The target is a ubiquitin Mut7-C domain-containing protein from Geobacteraceae.

Target sequence: MIEVTVNLLATFRTDRFKEEQQHVPEGTTVGSMVSAFGICEKEVGMALVNGRHAPMAHPLSHGDVLHLAPWIAGG

Starting nanobody, numbered sequentially along the chain: EVQLQASGGGLVQAGGSLRLSCAASGRTSSDYAMAWFRQAPGKEREFVTAINTKLGITSYTDSVKGRFTISRDNAKNTVYLEMNSLKPEDTAVYYCATGPGRAYLAIRSGGGVDYWGQGTQVTVSS

Backbone model:
């Protein structure tokens, strides 16, 4: 098990959390976390791991900080 | 229909350990969420811990972090709660609850629960 700090932004916080530590198996990806939170991958406008953009397939490591935000649609 | 069988409760002295089990019958997929709640006499039911069983992602209420560990055995459709360093404040009826895997976060507040198990009593004496 590894520990990852997750920060959710904007509407991703609704009925979830703002910031929380998650305990996940080694090999867990950004996309796995997104799925577990009930978020569709297409809704993710920004995913940062330790301040750097990361794809859904990016594997997480112990101590990582993940930020997730929805798209800001201009209309 | 899913049925949940919670077991493993009992009387233990402070500092002791117990392991609770919650076996899910009627479930054919490892993609579900499972949570433990507890209710002490005269108090509201409170969240203890949750797991997404497919992904193995877990969360804990602050008062049990470092002392309790949730785990799963997907072959048996069973979730375990290892409780160590027990305190009298942990005395309660412990309930397991389940819902779909995507309800992992919502289940922590009782949202997205499809089925509740019967409780198992944990009593920690000083």
């Amino acid at each position: 098990m590894i520990e990852v700090t997750v920060n959710l932004l904007a509407t991703f916080r609704t009925d979830r959390f703002k910031e929380e530590q998650q305990h996940v198996p080694e090999g867990t990806t950004v996309g796995s976390m997104v799925s577990a939170f009930g978020i569709c991958e297409k809704e993710v406008g920004m995913a940062l791991v330790n301040g750097r953009h990361a794809p859904m397939a990016h594997p997480l490591s112990h101590g990582d900080v993940l930020h997730l935000a929805p798209w800001i649609a201009g209309g | 229909e899913v049925q949940l069988q919670a077991s493993g409760g009992g009387l233990v002295q402070a500092g002791g350990s117990l392991r609770l089990s919650c076996a899910a019958s009627g479930r054919t997929s490892s993609d579900y969420a499972m949570a433990w709640f507890r209710q002490a006499p005269g108090k509201e039911r409170e969240f203890v811990t949750a797991i997404n069983t497919k992904l193995g992602i877990t969360s804990y209420t602050d008062s049990v972090k470092g002392r309790f560990t949730i785990s799963r055995d997907n072959a048996k459709n069973t979730v375990y709660l290892e409780m160590n360093s027990l305190k009298p404040e942990d005395t309660a009826v412990y309930y397991c609850a389940t819902g779909p895997g995507r309800a992992y976060l919502a289940i922590r507040s009782g949202g997205g629960v499809d089925y509740w198990g019967q409780g198992t009593q944990v009593t920690v004496s000083s």

All structures here were modelled, and the effects on binding were predicted from those models rather than measured.

## Variant 1: Arg102→Gln

Arg102→Gln, in the nanobody's CDR3 loop, scored about level with the starting design. Arginine had only brushed the target's Ala36, Phe37 and Gly38, and glutamine brushed Gly38 alone. The positive charge apparently contributed little here, and the starting sequence remained the working design.

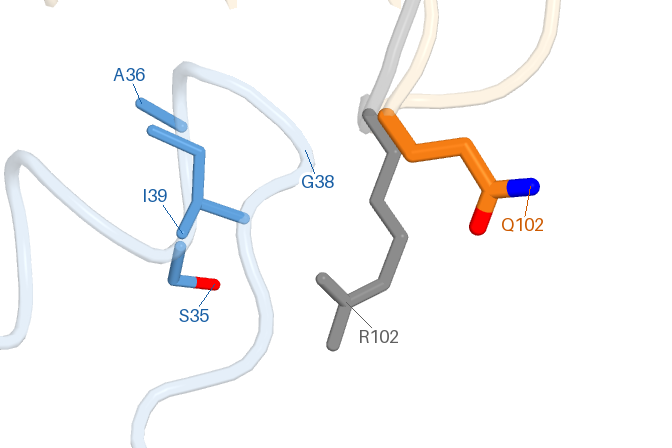
Arg102→Gln near target Ser35, Ala36, Gly38 and Ile39, with the old side chain gray, the new one orange and the target's residues blue. Each close-up shows one of several predicted models, with close polar atoms joined by dashes; only those that persist from model to model count as bonds in the text.

## Variant 2: Gly56→Trp

With Gly56→Trp in CDR2, computed binding went down. Glycine had sat at the fringe of the target's Met1, His23 and Pro25, while the tryptophan variant could not be placed reliably on the target. The large ring may have lacked room, or the loop may have needed glycine's backbone flexibility. Gly56 stayed.

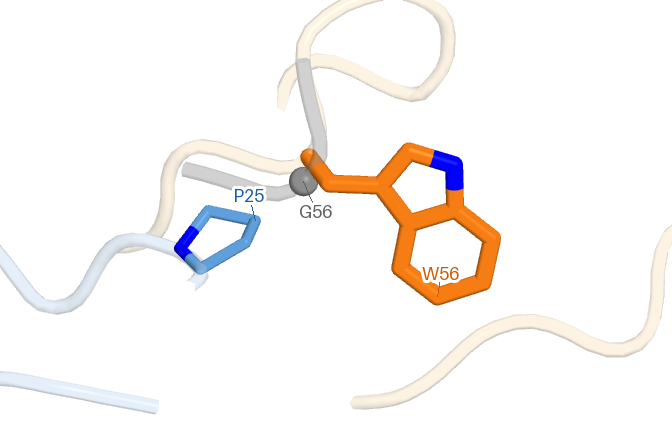
Gly56→Trp beside target Pro25.

## Variant 3: Leu55→Phe

Leu55→Phe, also in CDR2, made the modelled interaction much stronger. Leucine had rested against Ser32 and Ala36 on a target helix, and phenylalanine kept both contacts while reaching Ser35 as well. Such small side chains leave a shallow surface, which a broad, flat ring probably covered better than a branched one. This variant became the working design.

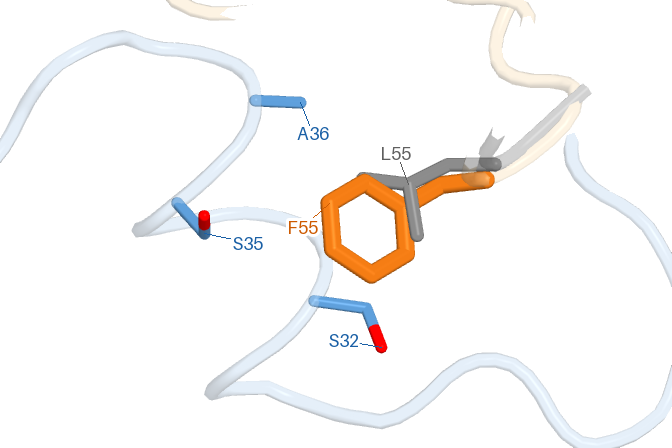
Leu55→Phe with target Ser32, Ser35 and Ala36.

## Variant 4: Tyr104→Asn

The CDR3 substitution Tyr104→Asn scored far below the working design. Tyrosine had done two jobs, hydrogen bonding to the target's Gln22 and lying against its Ala36 and Phe37. With asparagine, no dependable binding arrangement emerged. Asparagine can form hydrogen bonds too, but it probably lacked the reach and nonpolar surface to replace tyrosine, which was kept.

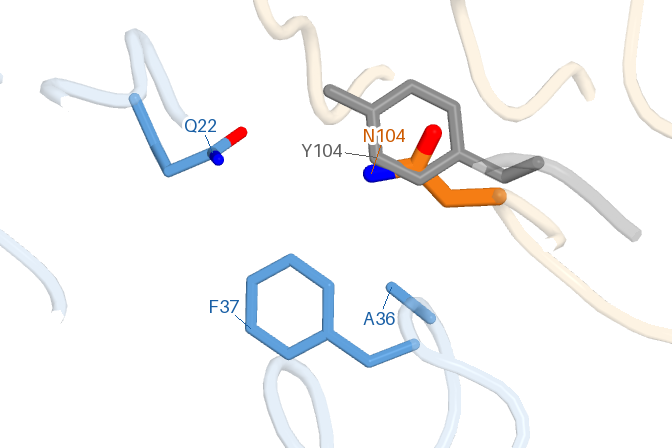
Tyr104→Asn among target Gln22, Ala36 and Phe37.

## Variant 5: Asp114→Ala

Asp114→Ala left computed binding essentially unchanged. Neither residue at this CDR3 position made a lasting contact with the target, so removing the negative charge seemingly took nothing from the interface. The working design kept Asp114.

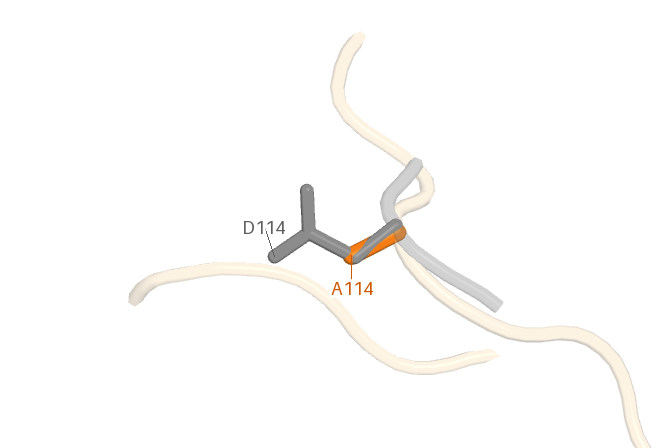
Asp114→Ala, with no target residue close enough to be drawn.

## Variant 6: Asn52→Val and Phe55→Met

Together, Asn52→Val and Phe55→Met in CDR2 were predicted to destabilize the complex greatly. Asn52 had leaned on the target's Ala36, a contact valine did not maintain. Methionine touched Ser32 and Ala36 but missed Ser35, much as leucine had. The binder's Thr58 gained a contact with target Met1, yet thinner coverage of the helix may have mattered more. The loss could not be assigned to either substitution alone, and neither was kept.

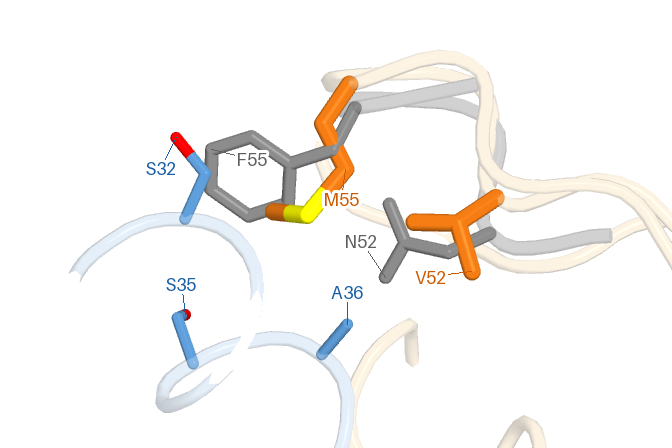
Asn52→Val and Phe55→Met with target Ser32, Ser35 and Ala36.

## Variant 7: Phe55→Asp and Arg102→Tyr

Pairing Phe55→Asp with Arg102→Tyr sent computed binding sharply down. Phenylalanine had covered the target's Ser32, Ser35 and Ala36, whereas arginine had merely skimmed the stretch from Ser35 to Gly38. The new variant's position on the target was uncertain. Putting a small, charged group in place of the ring was the likelier cause, since burying a charge is costly, but the tyrosine may have contributed. Both were discarded.

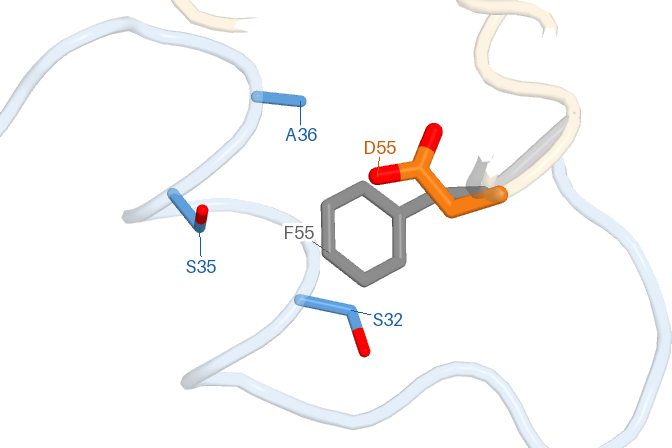
Phe55→Asp near target Ser32, Ser35 and Ala36, with the variant laid onto the earlier design's pose.

## Variant 8: Gly99→Ala and Leu105→Ile

The CDR3 pair Gly99→Ala and Leu105→Ile scored above the working design and replaced it. Position 99 had no stable target contact before or after, and isoleucine met the same target residues as leucine: Arg16, Phe17 and Phe37. Elsewhere, the binder's Tyr104 settled against target Gln22, while its Phe55 lost contact with target Ala36.

Alanine may have stiffened the loop, or isoleucine's branching may have suited the two phenylalanines better. The contacts did not show which substitution was responsible.

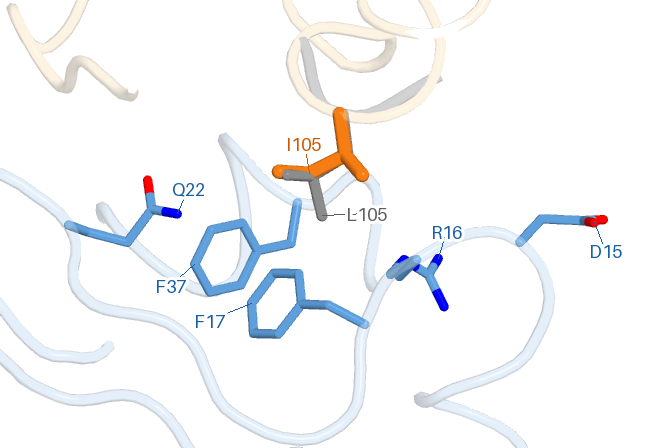
Leu105→Ile among target Asp15, Arg16, Phe17, Gln22 and Phe37.

## Variant 9: Tyr104→Arg

After Tyr104→Arg, the modelled interaction got much weaker. Tyrosine had been hydrogen bonded to the target's Gln22 and nestled against Gln22, Ala36 and Phe37, but the arginine variant yielded no trustworthy complex. Arginine has length and hydrogen bond donors, so those alone seemed insufficient, and its charge may have been a poor match for the nonpolar Ala36 and Phe37. Tyr104 remained.

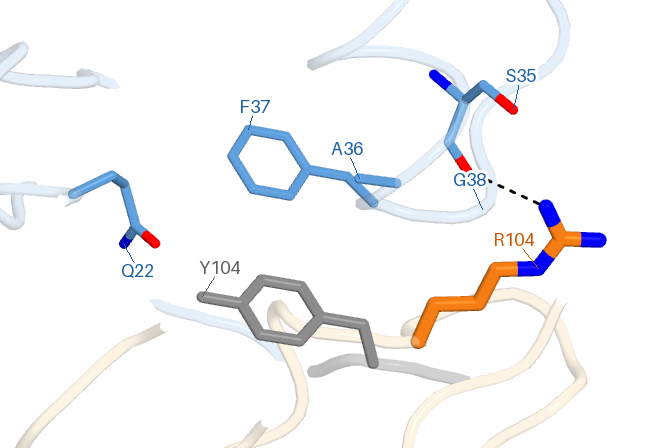
Tyr104→Arg with target Gln22, Ser35, Ala36, Phe37 and Gly38.

## Variant 10: Gly56→Ile and Tyr104→Gln

Gly56→Ile combined with Tyr104→Gln scored far below the working design and was dropped. Glycine had lain just within reach of the target's Met1 and His23 through Pro25, and tyrosine had linked its Gln22 to Ala36 and Phe37. With both replaced, the model could not settle on a binding mode. Each position had already responded badly to a single substitution, so either added bulk at 56 or the missing ring at 104 could have been responsible.

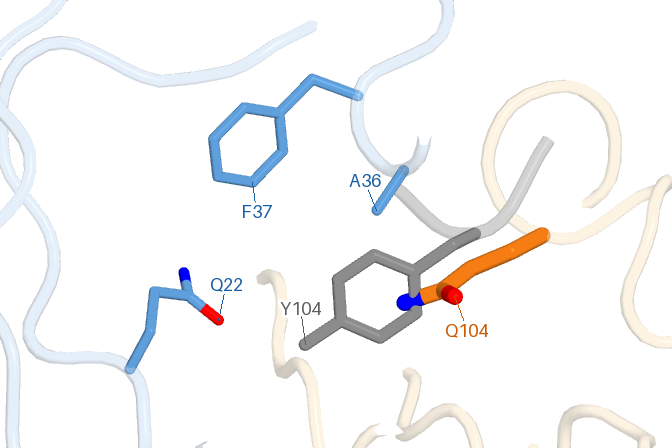
Tyr104→Gln beside target Gln22, Ala36 and Phe37.

## Variant 11: Phe55→Tyr and Thr58→Arg

Computed binding fell steeply with Phe55→Tyr and Thr58→Arg in CDR2. Tyrosine touched the target's Ser32 and Ser35, as phenylalanine had, and also Ala36. Arginine kept the backbone-to-backbone hydrogen bond with target His23 and reached Met1, but gave up threonine's additional bond to the His23 backbone. The binder's Asn52 also came away from Ala36.

These modest shifts did not readily explain so large a drop. The extra hydroxyl or the long, charged side chain may have disturbed the loop's fit, and neither was carried forward.

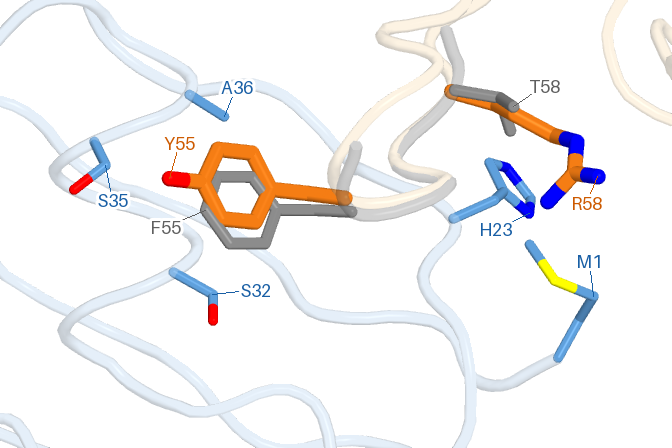
Phe55→Tyr and Thr58→Arg with target Met1, His23, Ser32, Ser35 and Ala36.

## Variant 12: Thr58→Ala

On its own, Thr58→Ala was predicted to stabilize the complex. Alanine lost threonine's additional hydrogen bond to the target's His23 but preserved the one between the two backbones, and the binder's neighboring Ile57 gained a contact with target Ser32. The backbone pairing thus seemed to be what counted, and a smaller side chain may have let CDR2 sit more snugly along the target strand. Ala58 joined the working design.

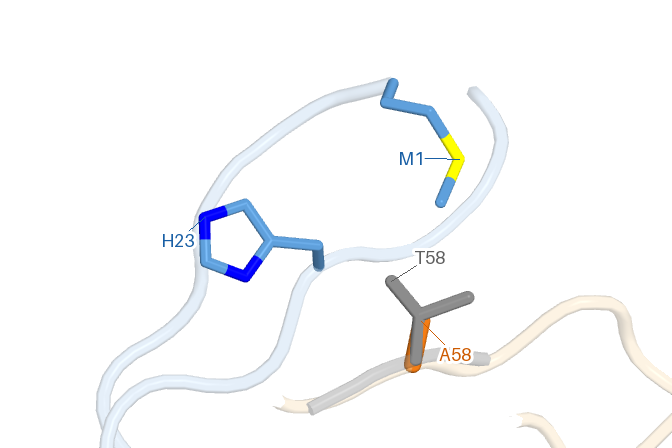
Thr58→Ala next to target Met1 and His23.

## Variant 13: Arg108→Tyr

Arg108→Tyr in CDR3 weakened the modelled interaction considerably. Arginine had formed a salt bridge with the target's Glu20. Tyrosine lay against that glutamate and hydrogen bonded to Gln22, but could not complement the negative charge. In CDR2, Asn52 lost target Ala36, and Ile57 lost target Thr28 and Ser32. The new hydrogen bond apparently could not make up for the missing ion pair and looser fit, so Arg108 stayed.

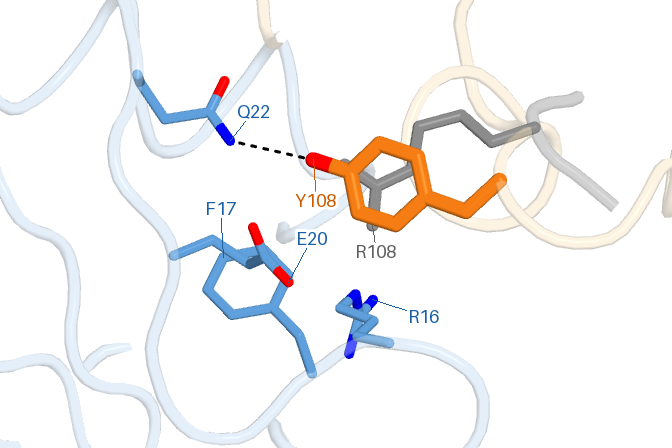
Arg108→Tyr with target Arg16, Phe17, Glu20 and Gln22.

## Variant 14: Tyr104→Val

Tyr104→Val brought a large fall in computed binding. Where tyrosine had spanned the target's Gln22, Ala36 and Phe37, valine left the nanobody without a well-defined placement. Nonpolar character alone was evidently not enough, probably because valine is too short to bridge strand and helix and has no side-chain group to bond with Gln22. The working design was unchanged.

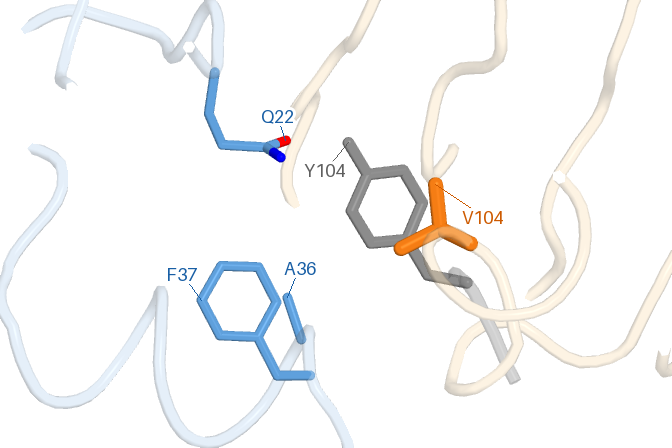
Tyr104→Val near target Gln22, Ala36 and Phe37.

## Variant 15: Ile105→Tyr

The Ile105→Tyr variant scored well below the working design, by a wide margin. Isoleucine had fitted against the target's Arg16, Phe17 and Phe37, while tyrosine gave no convincing docked structure. Since leucine had occupied the same site, it seemed to suit a medium-sized aliphatic residue, with a rigid, hydroxyl-tipped ring perhaps too long or too polar. Ile105 was retained.

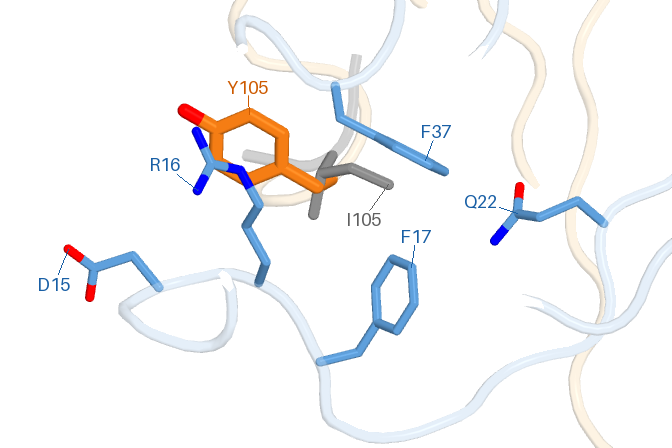
Ile105→Tyr among target Asp15, Arg16, Phe17, Gln22 and Phe37.

## Variant 16: Tyr104→Ser and Ile105→Tyr

Tyr104→Ser together with Ile105→Tyr was predicted to be strongly destabilizing. The original pair had flanked the target's Phe37, with Tyr104 also meeting Gln22 and Ala36, and Ile105 meeting Arg16 and Phe17. Shifting the tyrosine one position along left the complex unresolved. Because Ile105→Tyr had been very damaging alone, serine's own effect was unclear, but the smaller neighbor offered no rescue. Neither was adopted.

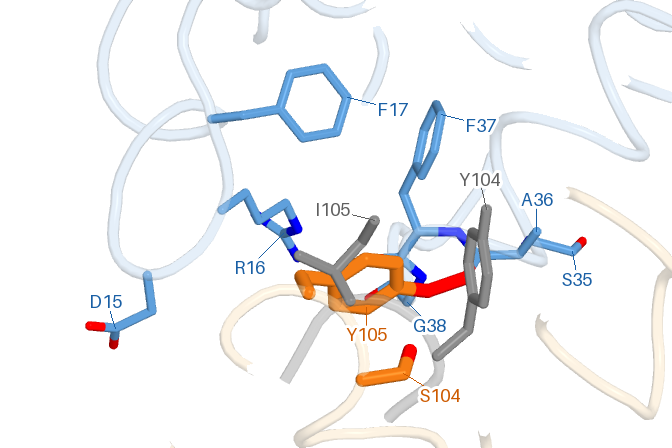
Tyr104→Ser and Ile105→Tyr with target Arg16, Phe17, Ala36, Phe37 and nearby residues.

## Variant 17: Arg102→Ile

With Arg102→Ile, the modelled interaction got weaker, and arginine was kept. Faint contacts with the target's Ala36, Phe37 and Gly38 shrank to Gly38 alone. Glutamine had done the same at no apparent cost, so the contacts did not explain this result. A flexible, polar side chain may simply have suited the edge of the interface better than a branched, nonpolar one.

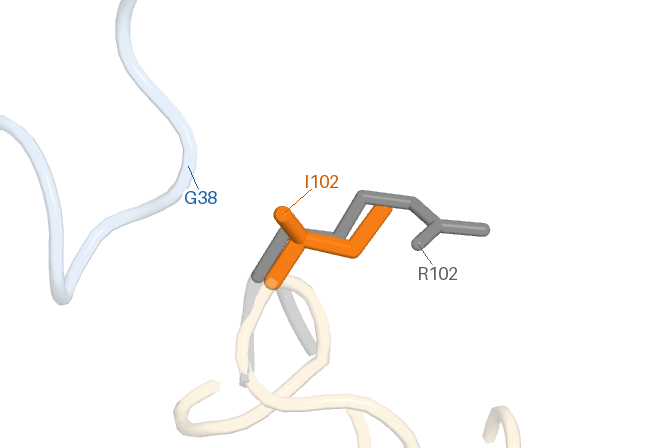
Arg102→Ile beside target Gly38.

## Variant 18: Ala58→Val and Ser59→Leu

Ala58→Val and Ser59→Leu in CDR2 drove computed binding far down. Valine kept the backbone bond to the target's His23 and added contacts with Met1 and His23. Serine had grazed target Glu20, Gln21 and Gln22, while leucine grazed only Gln22. Meanwhile, the binder's Asn52 parted from target Ala36, and its Ile57 from Thr28 and Ser32. Extra bulk along the strand, from one or both substitutions, may have tilted the loop off the helix. Both were set aside.

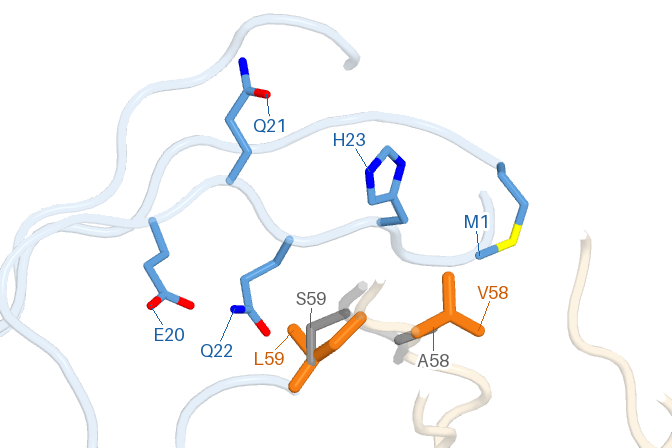
Ala58→Val and Ser59→Leu along target Met1, Glu20, Gln21, Gln22 and His23.

## Variant 19: Tyr104→Trp and Arg108→Lys

Tyr104→Trp with Arg108→Lys scored far below the working design and was not kept. Tryptophan still lay against the target's Gln22 and Phe37, but traded the hydrogen bond with Gln22 for one to the Ala36 backbone. Lysine preserved the salt bridge with Glu20. Again, the binder's Asn52 lost target Ala36, and its Ile57 lost Thr28 and Ser32. Keeping an aromatic ring and a positive charge was not sufficient, which suggested that exact shape mattered at one or both positions.

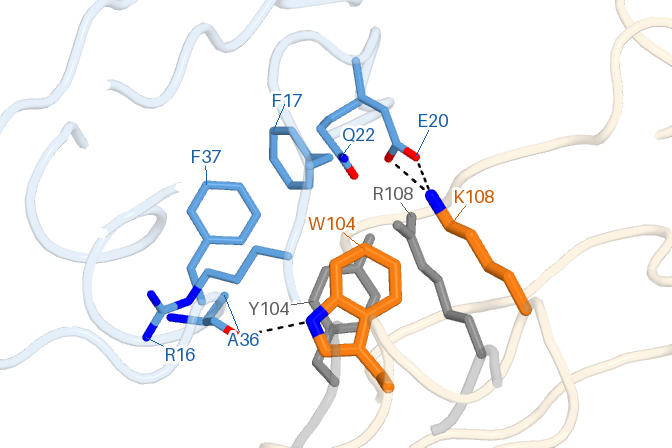
Tyr104→Trp and Arg108→Lys with target Arg16, Phe17, Glu20, Gln22, Ala36 and Phe37.

## What the predictions favor for this target

The best design was variant 12, carrying Leu55→Phe, Thr58→Ala, Gly99→Ala and Leu105→Ile. It scored far above the starting nanobody, and its interface was modelled with confidence.

Final sequence: EVQLQASGGGLVQAGGSLRLSCAASGRTSSDYAMAWFRQAPGKEREFVTAINTKFGIASYTDSVKGRFTISRDNAKNTVYLEMNSLKPEDTAVYYCATAPGRAYIAIRSGGGVDYWGQGTQVTVSS

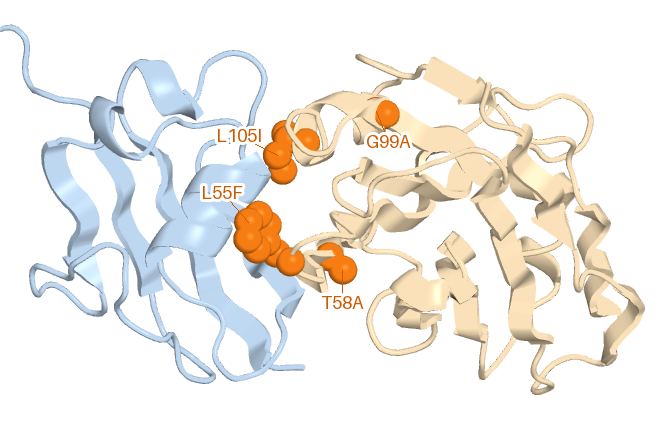
The final complex, with the target pale blue, the binder pale orange and the side chains that differ from the start shown as orange spheres.

In and around CDR2, the predictions favored a close fit to the target's helix and adjacent strand. Phe55 supplied a flat, nonpolar ring over target Ser32, Ser35 and Ala36, with Asn52 also touching Ala36. Ile57 provided a hydrophobic bridge across target Gln22, Val24, Thr28, Ser32 and Met33. A small residue at 58 paired its backbone with target His23, against which the framework residue Tyr60 also rested.

In CDR3, they favored tyrosine at 104, whose ring and hydroxyl could serve target Ala36, Phe37 and Gln22 at once. Position 105 suited a compact aliphatic side chain against target Arg16, Phe17 and Phe37, with isoleucine arriving alongside Ala99. Arginine at 108 answered the charge of target Glu20.

The changes to avoid, by these predictions, were replacing Tyr104, removing the charge at 108, placing tyrosine at 105 or isoleucine at 102, and adding bulk at 56. Larger residues at 58 and 59 also looked unfavorable, though they were tried only in paired substitutions. Several much lower-scoring variants gained a local contact while Asn52 or Ile57 lost hold of the helix, so a new contact was best judged by whether the rest of the interface stayed in place.